Student: The target is 5-carboxymethyl-2-hydroxymuconate Delta-isomerase from Flavobacterium.

Target sequence: MPNFIIDCSENVTRLKTTAEIMQEVFDAALSTNLFTLPEIKVRINAFSDYNNGNTQEDFIHVFGYIMEGRNAEQKGNLSKVIVTKLKDLLPQVPSISMNIQDFEKESYFNSKSI

Starting minibinder: GARPFTDEEISRFVAAAMRELYEEAEREGKLKFKDEDDREETYLKYFDKVRDAWFKWYAENKGKDLSEKDRAKALRMIAQHFYDLFEEYFGQ

The two are predicted to dock like this:
């Protein structure tokens, strides 16, 4: 059940629409073949107030939350593909990064399992 | 210059590929899954096959490279049609 939460500087959404940015992340995740299409969830937050090393330079950071069970190579490829696609989409953004954290299977529940 | 592909063309390709996969799985007695992990692994395996088959077919029969944007759009269409058919054939 992958959730990709995109934090970015507000100016980024003026370079590409939020829909375009979210679709790029969705398509990148889909391309890894780690997830079925309907389980991929993407959303975006744009920040007008932030501090990046005492500057206001543009940034994008993706928080990836996925079900446990993938190895380091799979997770590394996932983050690399997403960051690469975002860099291609938005080459003028100097700071693009991503982390991945696992959900524990024992504590995860989805309403579709009812 | 014209549209490189349509949803209908992808739908027909995926339907034909899925029918072949289902018939093969039926002949081999592989229509039932042990658990959700087995189902997901099978889904991803079959999707990988259908996706690769379409891109190979496209390269061989259309003679054009797809732009990154068109490749992503094709992948999305393939994935949606594949999901719907997998649920139909193996979901119930």
């Amino acid at each position: 059940m992958p959730n990709f939460i995109i934090d970015c500087s507000e100016n980024v959404t003026r370079l590409k629409t939020t829909a375009e940015i979210m679709q790029e992340v969705f398509d990148a995740a889909l391309s890894t073949n780690l997830f079925t299409l309907p389980e991929i969830k993407v959303r975006i937050n744009a920040f007008s107030d932030y501090n990046n090393g005492n500057t206001q330079e543009d940034f994008i950071h993706v928080f990836g939350y996925i079900m446990e069970g993938r190895n380091a190579e799979q997770k590394g490829n996932l983050s690399k593909v997403i960051v690469t696609k975002l860099k291609d989409l938005l080459p003028q953004v100097p700071s693009i990064s991503m982390n991945i954290q696992d959900f524990e299977k024992e504590s995860y529940f989805n309403s579709k399992s009812i | 210059g014209a549209r490189p592909f349509t949803d209908e063309e992808i739908s027909r390709f995926v339907a034909a590929a899925m029918r072949e996969l289902y018939e093969e799985a039926e002949r081999e007695g592989k229509l039932k899954f042990k658990d959700e992990d087995d189902r997901e692994e099978t889904y991803l395996k079959y999707f990988d096959k259908v996706r690769d088959a379409w891109f190979k077919w496209y390269a061989e029969n259309k003679g054009k490279d797809l732009s990154e944007k068109d490749r992503a759009k094709a992948l999305r269409m393939i994935a949606q049609h594949f999901y719907d058919l997998f649920e139909e054939y193996f979901g119930q």

Tutor: Every structure and binding effect here is computed rather than measured.

Student: The first variant changes the binder's glutamate 36 to aspartate and aspartate 48 to glutamine, both in helix 2. Glu36 has no lasting target contact, and Asp48 grazes the target's Asn33. What happens?

Tutor: The pair is predicted to be helpful, and this becomes the current lead. Gln48 still only grazes Asn33, but the binder's Arg51 gains a hydrogen bond to the backbone of target Ser31. That may explain the gain, though neither substitution can be credited alone.

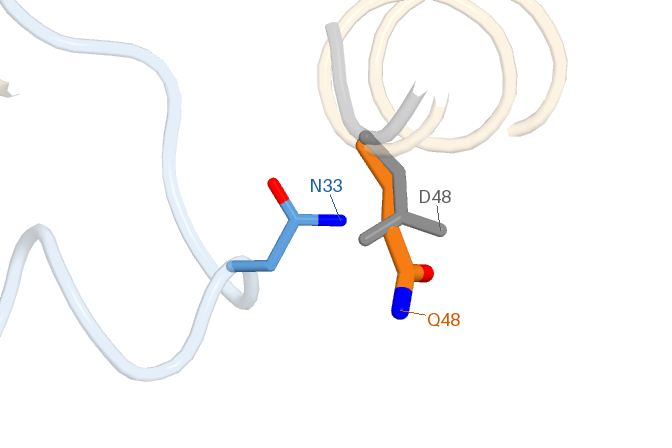
Aspartate 48 to glutamine beside target Asn33, with the old side chain gray, the new one orange and the target blue. The close-ups each come from a single predicted structure, whose polar contacts are dashed; the text counts only contacts that most of the models share.

Student: What about leucine 44 to serine with phenylalanine 47 to serine? Leu44 rests on target Leu34 and Phe35 and makes a backbone hydrogen bond to Asn33, while Phe47 brushes target Leu30 and Asn33.

Tutor: The predicted effect is strongly negative, and no reliable bound arrangement emerges. Small polar serines probably cannot replace the hydrophobic bulk on this face of helix 2.

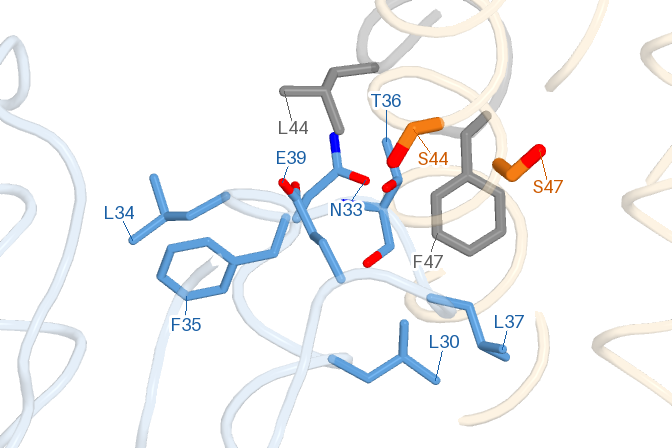
Leucine 44 and phenylalanine 47 to serine, overlaid on the earlier pose, with target Leu30, Asn33, Leu34, Phe35 and neighbours.

Student: Suppose Leu44 stays, and the only substitution is phenylalanine 47 to threonine?

Tutor: That is also far less likely to bind, by the model, which cannot place the binder with confidence. Phe47 matters more than its light contacts suggest, perhaps because its ring also supports the binder's own helices.

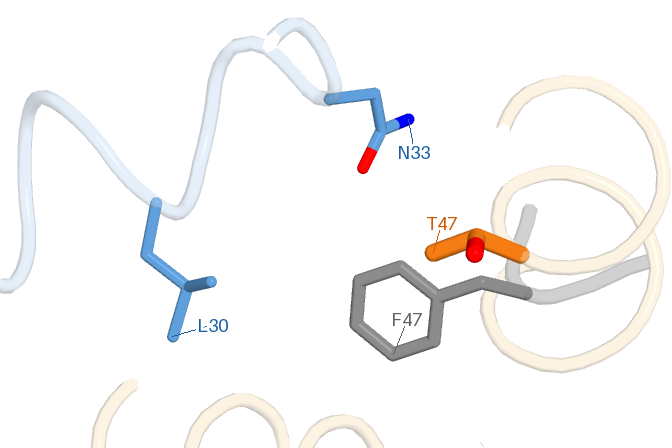
Phenylalanine 47 to threonine, with target Leu30 and Asn33.

Student: Next come leucine 44 to lysine, at the contact with target Leu34 and Phe35, and glutamine 48 to isoleucine, at the edge of Asn33.

Tutor: Together they are predicted to be harmful. Ile48 and Phe47 settle against target Asn33, and binder Tyr83 against Thr36, but Lys44 merely skims Asn33. The Arg51 hydrogen bond disappears, as does a salt bridge from binder Asp37 to target Lys105. Losing leucine's hydrophobic fit is a plausible cause, consistent with the serine variant.

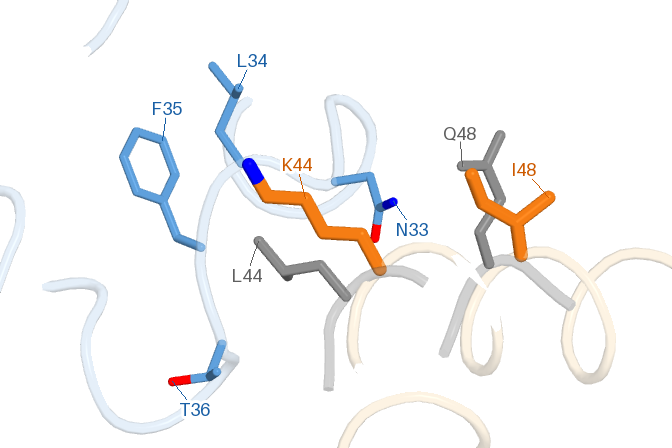
Leucine 44 to lysine and glutamine 48 to isoleucine, with target Asn33, Leu34, Phe35 and Thr36.

Student: In helix 3, Arg76 lies against target Gln23 and Asp27, forming a salt bridge with the latter. How does arginine 76 to tyrosine fare?

Tutor: It is predicted to be very harmful, leaving no trustworthy picture of the complex. A neutral, rigid ring presumably cannot stand in for a flexible positive side chain beside that aspartate.

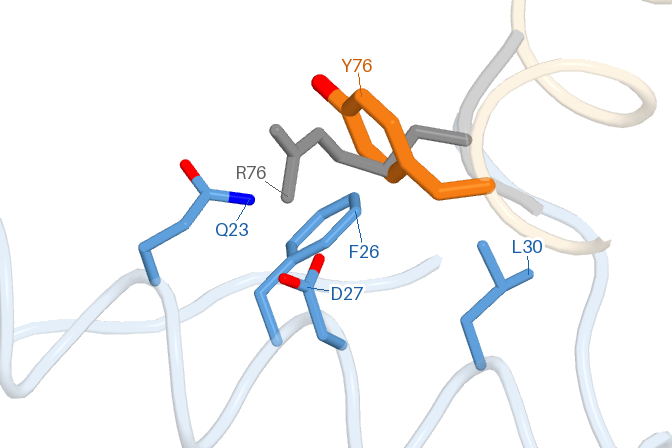
Arginine 76 to tyrosine, with target Gln23, Phe26, Asp27 and Leu30.

Student: Glu40, in helix 2, forms a salt bridge with target Arg70 but sits near the target's negative Glu39. What does glutamate 40 to lysine do?

Tutor: The predicted effect is positive, so Lys40 joins the current lead. It pairs with Glu39 and leans on target Thr36, although it now shares a charge with nearby Arg70. The new salt bridge and added packing seem to outweigh that repulsion.

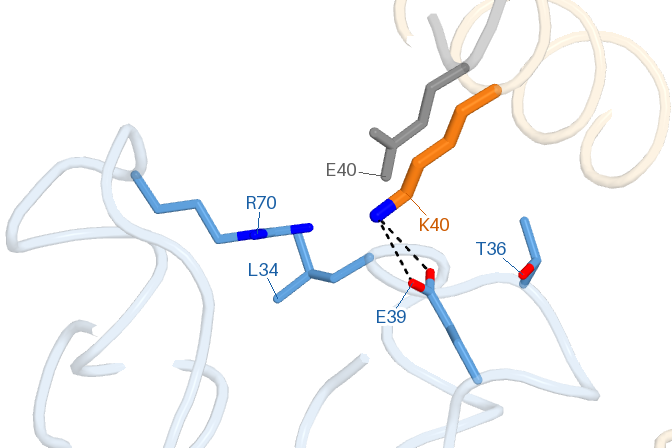
Glutamate 40 to lysine, with target Leu34, Thr36, Glu39 and Arg70.

Student: And lysine 56 to alanine with glutamate 68 to aspartate? Lys56 in helix 2 has no regular partner on the target, while Glu68 in helix 3 forms a salt bridge with target Lys85.

Tutor: These are predicted to be harmless, but bring no gain and are not kept. The shorter Asp68 hardly reaches Lys85, suggesting that this bridge contributes little, as is common for exposed charge pairs.

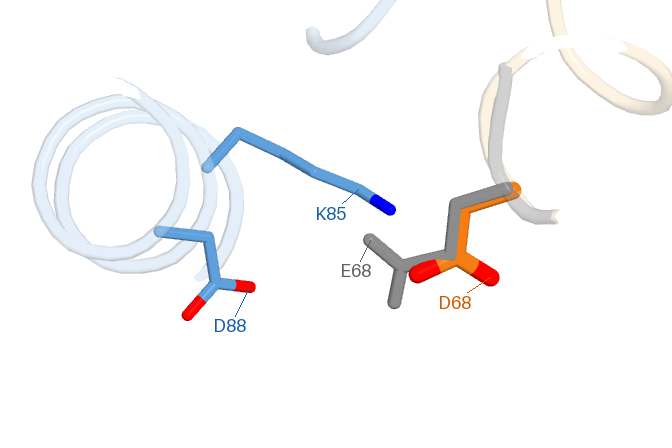
Glutamate 68 to aspartate, with target Lys85 and Asp88.

Student: Another variant combines tyrosine 43 to leucine with alanine 79 to glutamine. Tyr43 in helix 2 touches target Thr36, and Ala79 in helix 3 nestles against target Leu30 and Leu37.

Tutor: By the model, it is much less likely to bind, and its placement is uncertain. Glutamine may be too large and polar for the space between those leucines, or the tyrosine ring may be needed. This variant cannot separate the two.

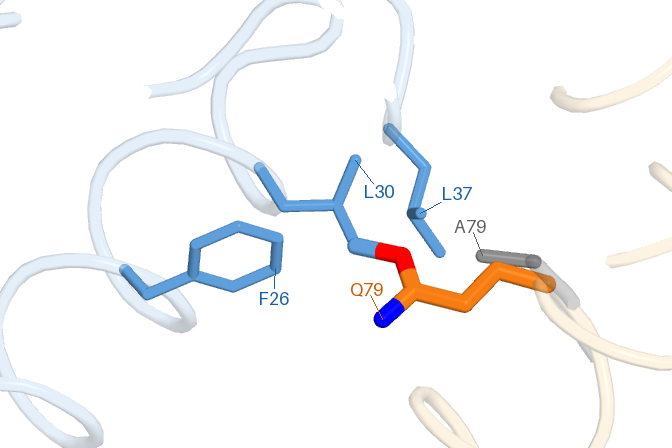
Alanine 79 to glutamine, with target Phe26, Leu30 and Leu37.

Student: What of glutamate 41 to alanine and tryptophan 57 to serine? Both are in helix 2, without steady target contacts.

Tutor: The predicted effect is neutral, and the current lead stands. Neither new residue engages the target, which probably explains why even losing a tryptophan makes little difference.

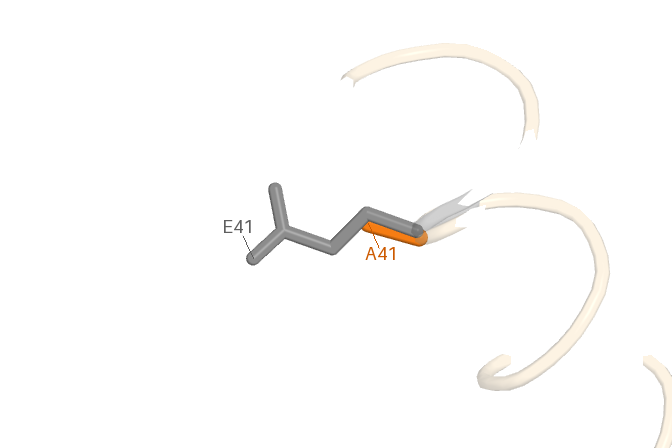
Glutamate 41 to alanine, with no target residue close enough to draw.

Student: Back at the salt bridge with target Asp27, what about arginine 76 to methionine?

Tutor: The predicted effect is sharply negative. Met76 finds hydrophobic contacts with target Phe26 and Leu30, but the bridge is gone and binder Ala72 loses its contact with Asp27. Taken with the tyrosine result, this suggests that the charge matters more than extra nonpolar packing.

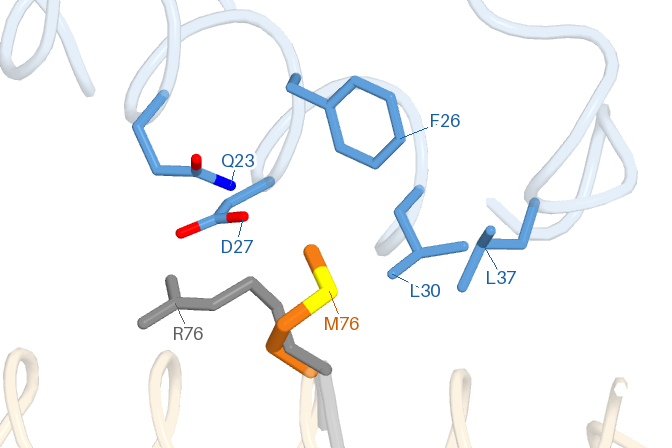
Arginine 76 to methionine, with target Gln23, Phe26, Asp27, Leu30 and Leu37.

Student: Now take phenylalanine 5 to proline, in a loop, and aspartate 52 to asparagine, in helix 2. Neither original residue holds a contact with the target.

Tutor: This variant is more likely to bind, by the model, and becomes the current lead. The new residues make no stable target contacts either, yet binder Phe47, Gln48 and Arg51 now pack against target Leu30, Asn33 and Ser31, respectively. Helix 2 may sit more snugly, though the contacts do not reveal why.

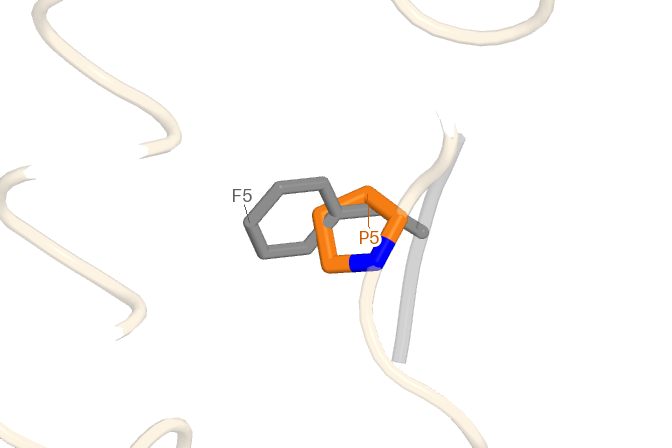
Phenylalanine 5 to proline, with no target residue near enough to show.

Student: How about leucine 75 to methionine with arginine 76 to isoleucine? Leu75 lies on target Leu30 and Ser31, while Arg76 touches Gln23 and pairs with Asp27.

Tutor: That combination is predicted to be severely harmful. Met75 loses steady contact, and Ile76 touches Asp27 without matching its charge. Binder Phe47 also parts from Leu30, and Gln48 from Asn33. Given the earlier variants, losing arginine could suffice, so methionine's share is unclear.

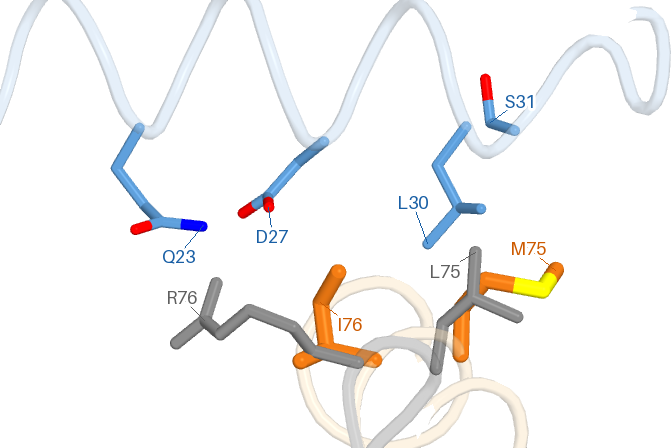
Leucine 75 to methionine and arginine 76 to isoleucine, with target Gln23, Asp27, Leu30 and Ser31.

Student: Consider threonine 42 to valine and glutamine 80 to lysine. Thr42 in helix 2 has no consistent target contact, and Gln80 in helix 3 rests on target Leu37.

Tutor: The model finds this about as likely to bind as the current lead, which stays. Val42 remains uninvolved and Lys80 only brushes Leu37. Binder Asp37 regains its bridge to Lys105 and Ala79 its contact with Leu37, while Leu44, Phe47 and Tyr83 each lose some packing. The changes may simply cancel.

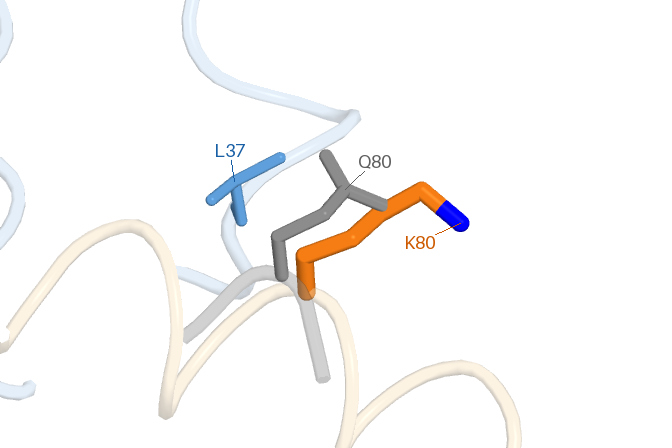
Glutamine 80 to lysine, with target Leu37.

Student: What follows from tyrosine 22 to phenylalanine in helix 1, plus aspartate 65 to glutamate in a loop? Neither position engages the target.

Tutor: The pair is predicted to be harmless, without benefit, and is not carried forward. Both substitutions are conservative and add no target contact, which likely accounts for that.

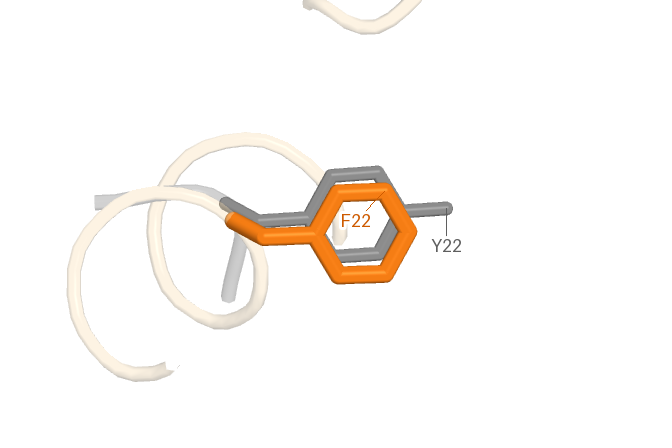
Tyrosine 22 to phenylalanine, with no target residue within drawing range.

Student: Then there is lysine 40 to glutamate with tyrosine 58 to arginine. Lys40 touches target Thr36 and pairs with Glu39 near Arg70, while Tyr58, further along helix 2, has no firm target contact.

Tutor: Binding becomes far less likely, by the model, with no dependable pose. Restoring glutamate presumably sacrifices the Glu39 pairing, but earlier designs dock with Glu40. Arg58 may therefore add damage, perhaps by disturbing the binder's fold.

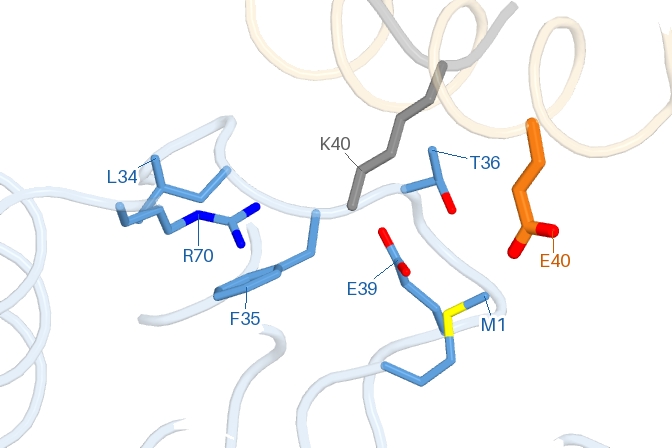
Lysine 40 to glutamate, overlaid on the earlier pose, with target residues including Thr36, Glu39 and Arg70.

Student: And glutamate 87 to methionine, at a helix 3 position with no settled target contact?

Tutor: Its predicted effect is negative. Met87 gains no partner, while binder Leu44 loses target Phe35 and binder Tyr83 loses Leu37. The effect looks indirect, and the contacts leave its cause unexplained.

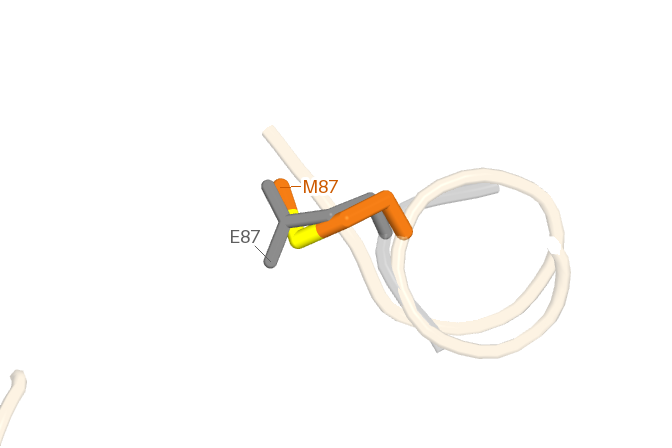
Glutamate 87 to methionine, with no target residue close enough to appear.

Student: Which design comes out best overall?

Tutor: The current lead, which carries Pro5, Asp36, Lys40, Gln48 and Asn52. By the model, it is far more likely to bind than the starting design, and its interface is confidently predicted.

Final sequence: GARPPTDEEISRFVAAAMRELYEEAEREGKLKFKDDDDRKETYLKYFQKVRNAWFKWYAENKGKDLSEKDRAKALRMIAQHFYDLFEEYFGQ

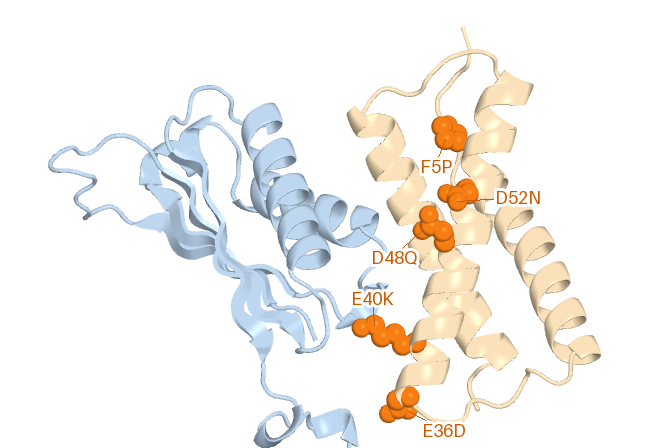
The final complex, with the target pale blue, the binder pale orange and side chains that differ from the start as orange spheres.

Student: So what does this target want from a binder?

Tutor: The predictions favor hydrophobic packing along the target's Leu30 to Pro38 stretch. Binder helix 2 supplies Tyr43, Leu44 and the bulky aromatic Phe47, while helix 3 supplies Leu75, a small Ala79 and Tyr83. Of these, only Phe47 has its importance shown by a lone substitution.

Around that patch, they favor arginine at binder position 76 facing target Asp27, and lysine at 40 facing Glu39. Gln48 and Arg51 add hydrogen bonds to target Asn33 and the Ser31 backbone, whereas positions 68 and 80 appear more tolerant.

They argue against uncharged replacements for Arg76, a return to glutamate at 40 and small polar residues at 47. Less certainly, they also disfavor polar residues at 44 and extra bulk at 79.